The target was a bacterial methylated-DNA--protein-cysteine methyltransferase.

Target sequence: MIESFKEKVLRVVKGIKKGQTMTYKQVAEAAGSPRAFRAVGNILNKNYDQKIPCHRVVRSDGTIGGYNRGKKLKMKILNEENNSA

Starting minibinder sequence: QEMSEEEAKKTAYDYLEAYISEGINASREKKIKLLKDFIEEMASLGDSMAEYREKHKNILKSVYGLDQ

Computed backbone of the complex, before any changes:
């Protein structure tokens, strides 16, 4: 069975455990296309499946990055997960 | 959050590079499935990108050998 790049991205992100993060570049690398980090961002921004923890993917420059439900909510969820992990 | 045209172009190149790498050695059947998925992803970049979407679709088709 062949996974598309999009499917690989979603699978990689689904595996990020509570209290951990990955960068968009790290996700792109794990999905097999190390330079395709902007496509990773688009895929995650369009994803509304709550089983996929898109909020755990952050920018490589240390900033939190975007989130389809807003940066403030992303920061809140990340803080709660870090405190309870 | 509306993607700028410049961001959309860069994102389209990311998709193209990823799908070339993914499918270059795949079977013809799998290349057809990957091309369909790619077209859907290009559509997600917005209506203003129609010219770039068609261009990138044709590039991938050609690289896969599906343009005959």
């Amino acid at each position: 069975m062949i996974e598309s790049f999009k499917e690989k991205v979603l699978r990689v992100v689904k595996g990020i455990k509570k209290g951990q993060t990955m960068t968009y570049k790290q996700v792109a690398e794990a999905a097999g296309s190390p330079r395709a980090f902007r496509a990773v961002g688009n895929i995650l921004n369009k994803n509304y499946d709550q089983k996929i923890p898109c909020h755990r993917v952050v920018r490589s420059d240390g900033t939190i990055g975007g989130y389809n439900r807003g940066k403030k909510l992303k920061m809140k969820i990340l803080n709660e997960e870090n405190n309870s992990a | 959050q509306e993607m700028s045209e410049e961001e959309a172009k860069k994102t389209a190149y990311d998709y193209l590079e990823a799908y070339i790498s993914e499918g270059i050695n795949a079977s013809r059947e799998k290349k057809i499935k990957l091309l369909k998925d790619f077209i859907e992803e290009m559509a997600s970049l917005g209506d203003s990108m129609a010219e770039y979407r068609e261009k990138h679709k044709n590039i991938l088709k050609s690289v896969y050998g599906l343009d005959q």

Nothing was measured at the bench; all structures and effects on binding were a model's predictions.

The first design carried the binder mutations L34G and E41S, both in helix 2. L34 had rested against target S4, and E41 had formed a salt bridge with target K6. The pair was predicted to be very harmful, and the binder could no longer be placed reliably. Lost packing, a lost charge pair and glycine's tendency to loosen helices could all have contributed. The starting sequence remained the baseline, the best design so far.

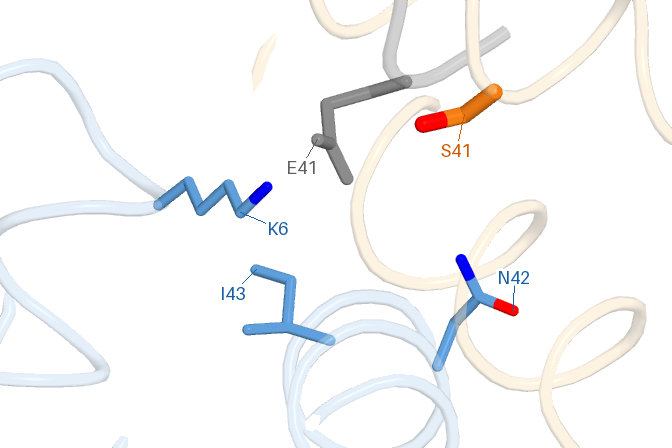
E41S overlaid on the earlier pose near target K6, N42 and I43, with the old side chain gray, the new one orange and target residues blue. The close-ups each come from a single predicted structure, whose polar contacts are dashed; some don't hold up in repeat predictions, and the text doesn't count them.

Next came E22Q in helix 1, where the glutamate had paired with target K8. The modelled interface improved, and this design became the baseline. Q22 hydrogen-bonded to target K8, S33 and the backbone of A31, and lay against G32. An amide can donate hydrogen bonds as well as accept them, which probably suited this backbone-lined site better than a carboxylate did.

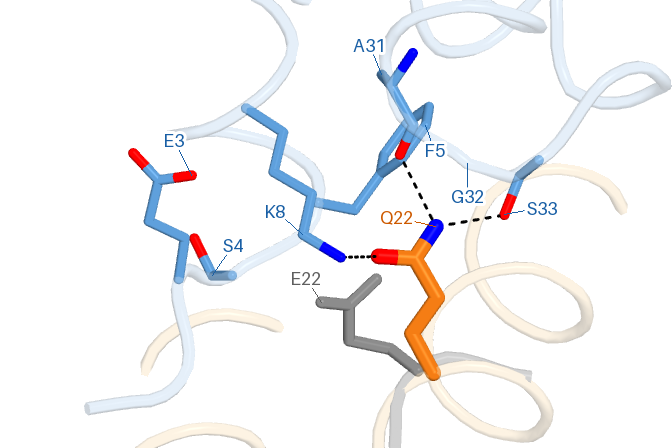
E22Q among target residues including K8, A31, G32 and S33.

D14A and A18V were then combined in helix 1. Binder D14 had formed a salt bridge with target R38 and hydrogen bonds to the backbone of F37, R38 and A39, while binder A18 had touched target F5. The modelled interface deteriorated sharply, leaving no trustworthy pose. Alanine cannot replace aspartate's polar bonds, which offered a likely explanation, although the bulkier valine may have added to the damage.

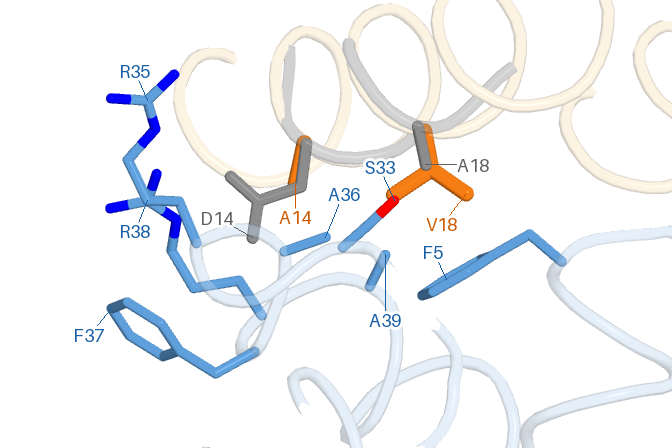
D14A and A18V superimposed on the earlier pose, with target F5, F37, R38 and A39.

Four conservative mutations followed: K10R, D14E, E17D and L34V. Binder K10 had lain against target R38, D14 had held the backbone around that arginine, E17 had paired with target R35, and L34 had met target S4. Together they were predicted to be severely harmful. No dependable complex emerged, even though every charge was preserved. Side-chain length and shape therefore seemed to matter, but no single mutation could be blamed.

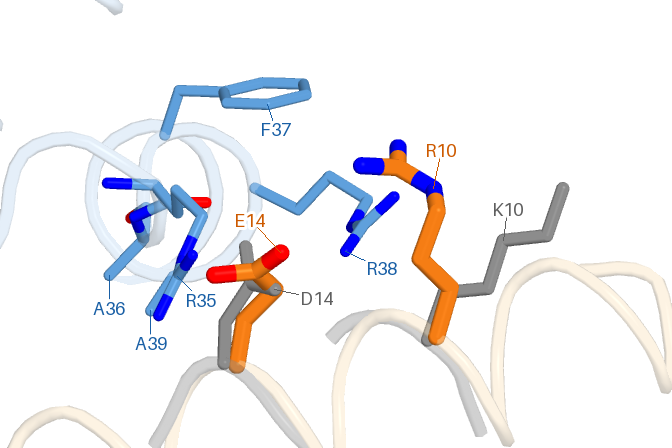
D14E and K10R on the earlier pose, beside target R35 through A39.

The next design introduced K30T and D37E into helix 2. K30 had contacted target I2, and D37 had hydrogen-bonded to target S4. This pair was predicted to be helpful, and both mutations joined the baseline. T30 touched target M1 and I2. E37 kept the bond to target S4 and reached K6, though it also approached the negatively charged E7. Glutamate's extra reach may have helped, as may threonine's fit against the target's N-terminus; their effects were not separated.

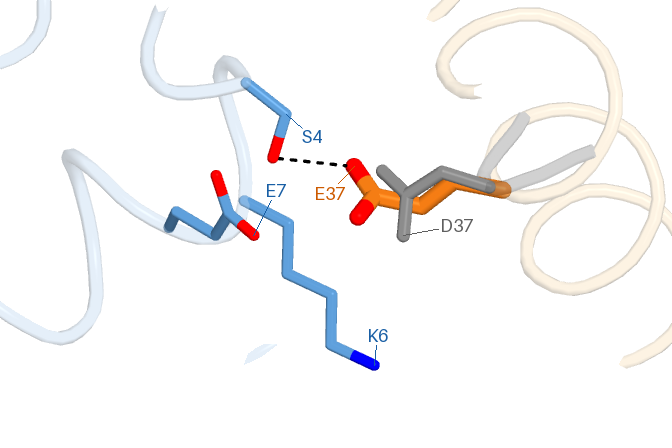
D37E with target S4, K6 and E7.

A18Y and E41K altered one position on each of the first two helices. A18 had sat against target F5, and in this baseline E41 had bridged to both target K6 and K46. The modelled interface deteriorated greatly, and the binder's position became uncertain. A lysine facing two lysines would be expected to repel them, and tyrosine may have been too large for the space alanine occupied.

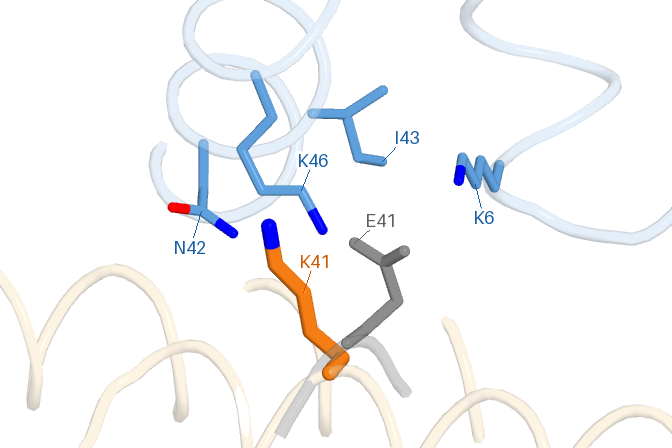
E41K laid over the earlier pose, near target K6, N42, I43 and K46.

Another design combined Y15H, S21P, K33E and S44A. In helix 1, Y15 had covered target A39, N42 and I43 and hydrogen-bonded to N42, while S21 had grazed target S33. In helix 2, K33 had touched target M1 and paired with E7, and S44 had hydrogen-bonded to target N42 and K46. The set was predicted to be highly harmful and yielded no credible pose. Plausible causes included a smaller ring at position 15, a proline within a helix, repulsion from target E7 and the loss of serine's hydroxyl at position 44.

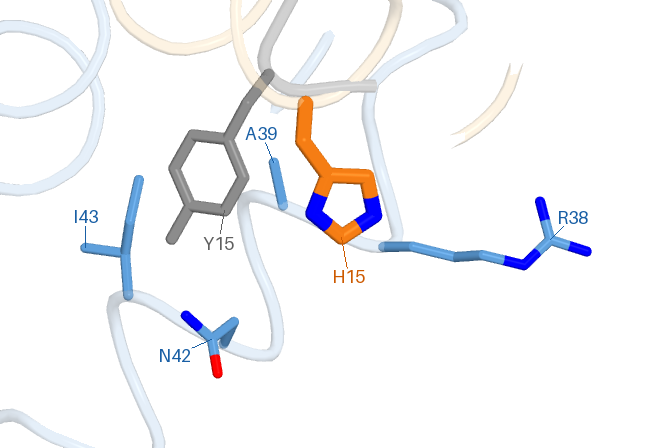
Y15H placed on the earlier pose, with target R38, A39, N42 and I43.

E17R, E29N, K33E and E37P were tried together. Binder E17 had paired with target R35, E29 and K33 had both touched target M1, K33 had also paired with target E7, and E37 had engaged target S4 and K6. The modelled interface deteriorated badly, with no arrangement reliable enough to inspect. Two salt bridges had been exchanged for likely repulsions, and proline, which lacks a backbone amide hydrogen, may have disrupted helix 2.

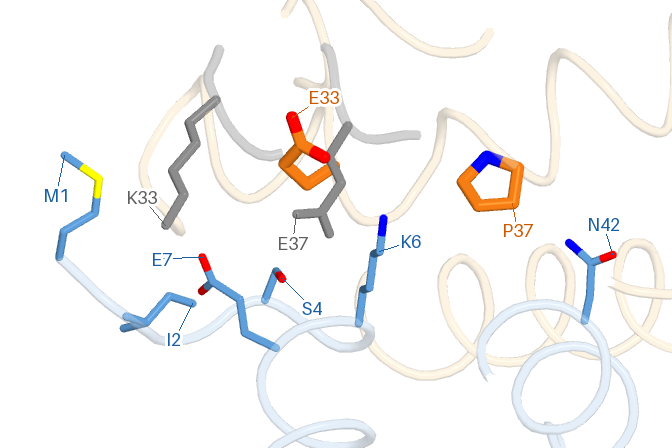
K33E and E37P overlaid on the earlier pose, with target M1, S4, K6 and E7.

E37A was then made alone, removing the side chain that had hydrogen-bonded to target S4 and leaned on K6 near E7. It was predicted to be very harmful. A37 made no lasting contact, and the binder shifted: T11 lost its packing with target R38, Y15 with target N42, and Q22 with target F5. The glutamate apparently helped position the whole binder, a benefit that outweighed having a like charge nearby.

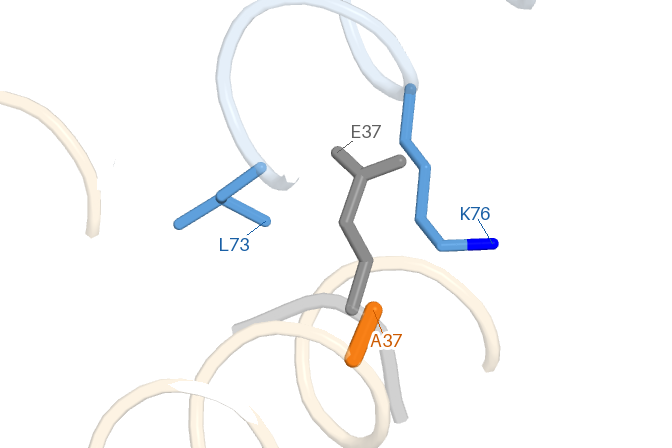
E37A, with the old binder laid onto the new pose and target L73 and K76 drawn.

The following design carried A18V, S21Q, L34Q and S44N. A18 had touched target F5, S21 had brushed target S33, L34 had rested on target S4, and S44 had hydrogen-bonded to target N42 and K46. The modelled interface deteriorated markedly. V18 contacted target F5, S33 and A36, Q21 only skimmed target G32 and S33, and Q34 stayed on target S4. N44 touched target K46 without serine's hydrogen bonds. Elsewhere, binder D14 lost its bond to the target F37 backbone, T11 left target N42, and T30 left target I2. The larger side chains may have nudged the binder away from more valuable contacts.

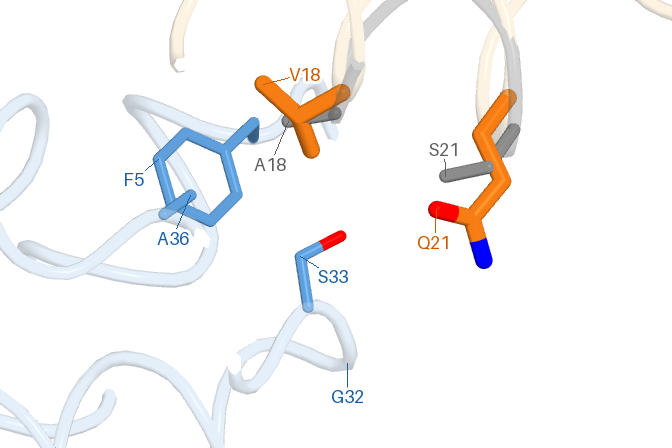
A18V and S21Q with target F5, G32, S33 and A36.

M3A, A18L, Y19F and Q22E came next. M3, in the binder's opening loop, had made only glancing contact with target N42. A18, Y19 and Q22 had gathered around target F5, with Q22 also hydrogen-bonding to target K8, S33 and nearby backbone. The combination was predicted to be strongly harmful, and no convincing placement was found. Undoing the earlier gain at position 22 probably contributed, and leucine may have crowded target F5.

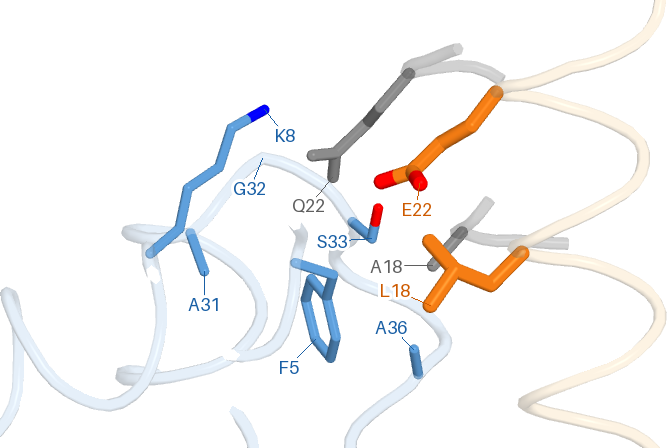
Q22E and A18L near target F5, K8, A31, G32, S33 and A36.

K10E was paired with K55R. K10 had lain against target R38 despite their shared positive charge, whereas K55, in helix 3, had no consistent target partner. The pair was predicted to be harmless but brought no clear gain, so the baseline stood. E10 formed a salt bridge with target R38, and R55 stayed out of the interface. The new bridge may have added little because binder D14 already paired with that arginine.

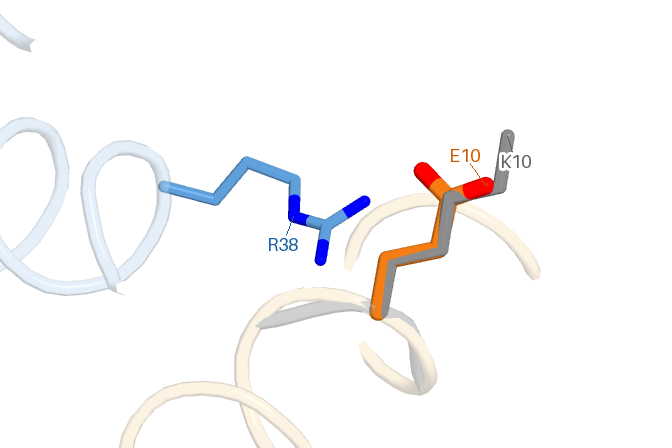
K10E beside target R38.

T11V and E37Q each changed chemistry while roughly preserving shape. T11 had packed against target R38 and N42, and E37 had hydrogen-bonded to target S4 and touched K6. The modelled interface deteriorated substantially. V11 kept both neighbours, and binder Q22 gained packing against target K8, but Q37 merely rested on target S4, without the hydrogen bond or the K6 contact. Taken with E37A, this suggested that position 37 needed a carboxylate, although a cost from T11V could not be excluded.

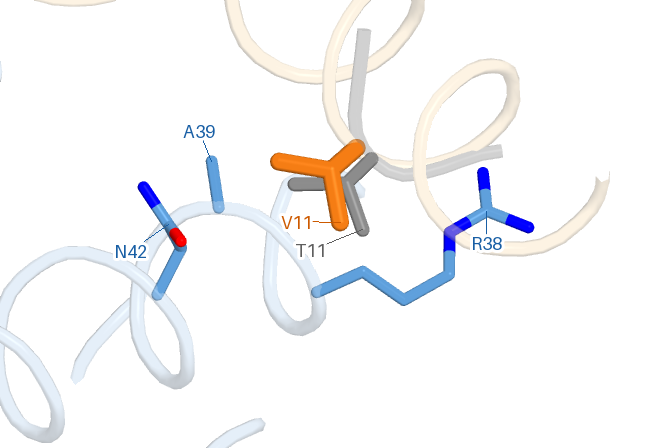
T11V with target R38, A39 and N42.

A18L was then tried with L45A. A18 had adjoined target F5, and L45, in helix 2, had scarcely reached target N42. These mutations were predicted to be very harmful, leaving the binding arrangement unresolved. Every design that enlarged position 18 had fared poorly, which pointed to limited room there, though none changed it alone. Trimming L45 might also have weakened the binder's own packing.

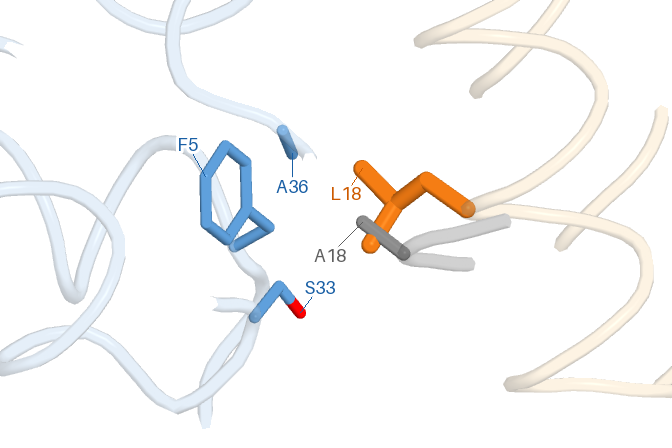
A18L with target F5, S33 and A36.

The next design combined K10E, L34F, D47S and E51K. K10 had faced target R38 and L34 had touched target S4, while D47 and E51, in helix 3, had no persistent target contacts. The modelled interface improved, and all four mutations entered the baseline. E10 paired with target R38, F34 spread across target E3 and S4, and binder Y19 gained a hydrogen bond to the target K6 backbone. S47 and K51 remained outside the interface. Since K10E had made little difference alongside K55R, the broader aromatic surface was a plausible contributor, but indirect effects from helix 3 remained possible.

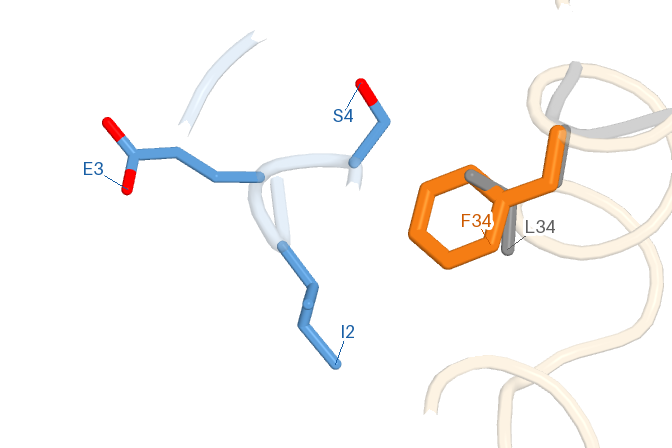
L34F beside target I2, E3 and S4.

D14Y replaced the aspartate that had bridged to target R38 and hydrogen-bonded to the backbone of F37, R38 and A39. On its own, it was predicted to be severely harmful. Y14 lay against target R35 and A36 and made none of those bonds. Binder E10 also lost its packing with target R38, and Y19 its bond to the target K6 backbone. Backbone amides at the start of a helix are well suited to a compact carboxylate, so aspartate probably capped this target helix in a way tyrosine could not.

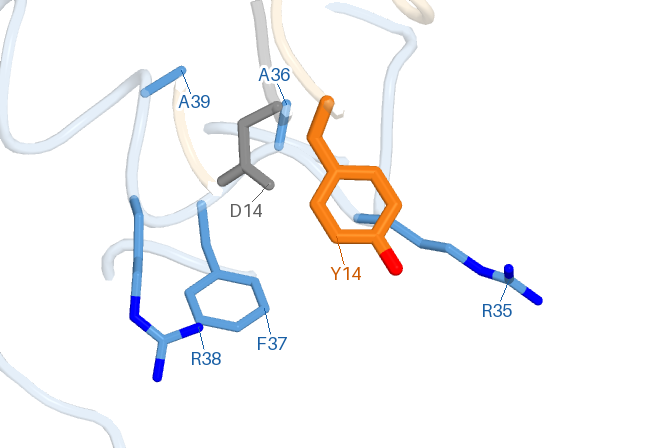
D14Y with target R35, A36, F37, R38 and A39.

E41P changed the helix 2 glutamate that had packed and formed a salt bridge with target K6. The modelled interface deteriorated, and the baseline was kept. P41 made only faint contact with target N42, and binder S44 lost its hydrogen bond to that residue. The missing charge pair and a local distortion of the helix were both likely costs.

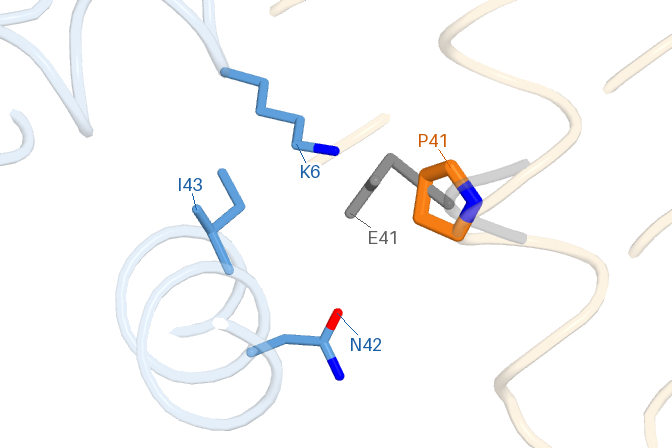
E41P near target K6, N42 and I43.

The best design overall therefore carried K10E, E22Q, K30T, L34F, D37E, D47S and E51K. It was predicted to be far better than the starting binder, and its interface was modelled with confidence.

Final sequence: QEMSEEEAKETAYDYLEAYISQGINASRETKIKFLKEFIEEMASLGSSMAKYREKHKNILKSVYGLDQ

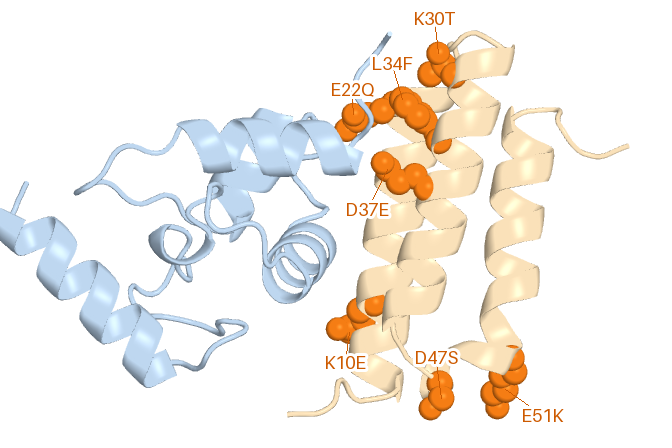
The whole final complex, with the target pale blue, the binder pale orange and side chains that differ from the start shown as orange spheres.

Against this target, the predictions favored a binder anchored through helix 1, with aspartate at position 14 to meet the backbone of target F37 to A39, and glutamine at position 22 to bond with target K8, A31 and S33. Single mutations supported both choices. Evidence from combined mutations also favored keeping a small alanine at position 18 against target F5 and tyrosine at position 15 across target A39, N42 and I43. Binder T11 against target R38 and N42, E17 opposite target R35, and Y19 on target F5 completed this face, though none was tested alone. Glutamate at position 10 appeared optional.

On helix 2, the predictions favored acidic side chains at position 37, for target S4, and position 41, for target K6, with glutamate at both in the best design. Less directly, they supported lysine at position 33 opposite target E7, phenylalanine at position 34 over target E3 and S4, and serine at position 44 beside target N42. They argued against replacing binder D14, enlarging A18, neutralizing E37, reversing the charges of existing salt bridges, or putting proline or glycine into the contacting helices.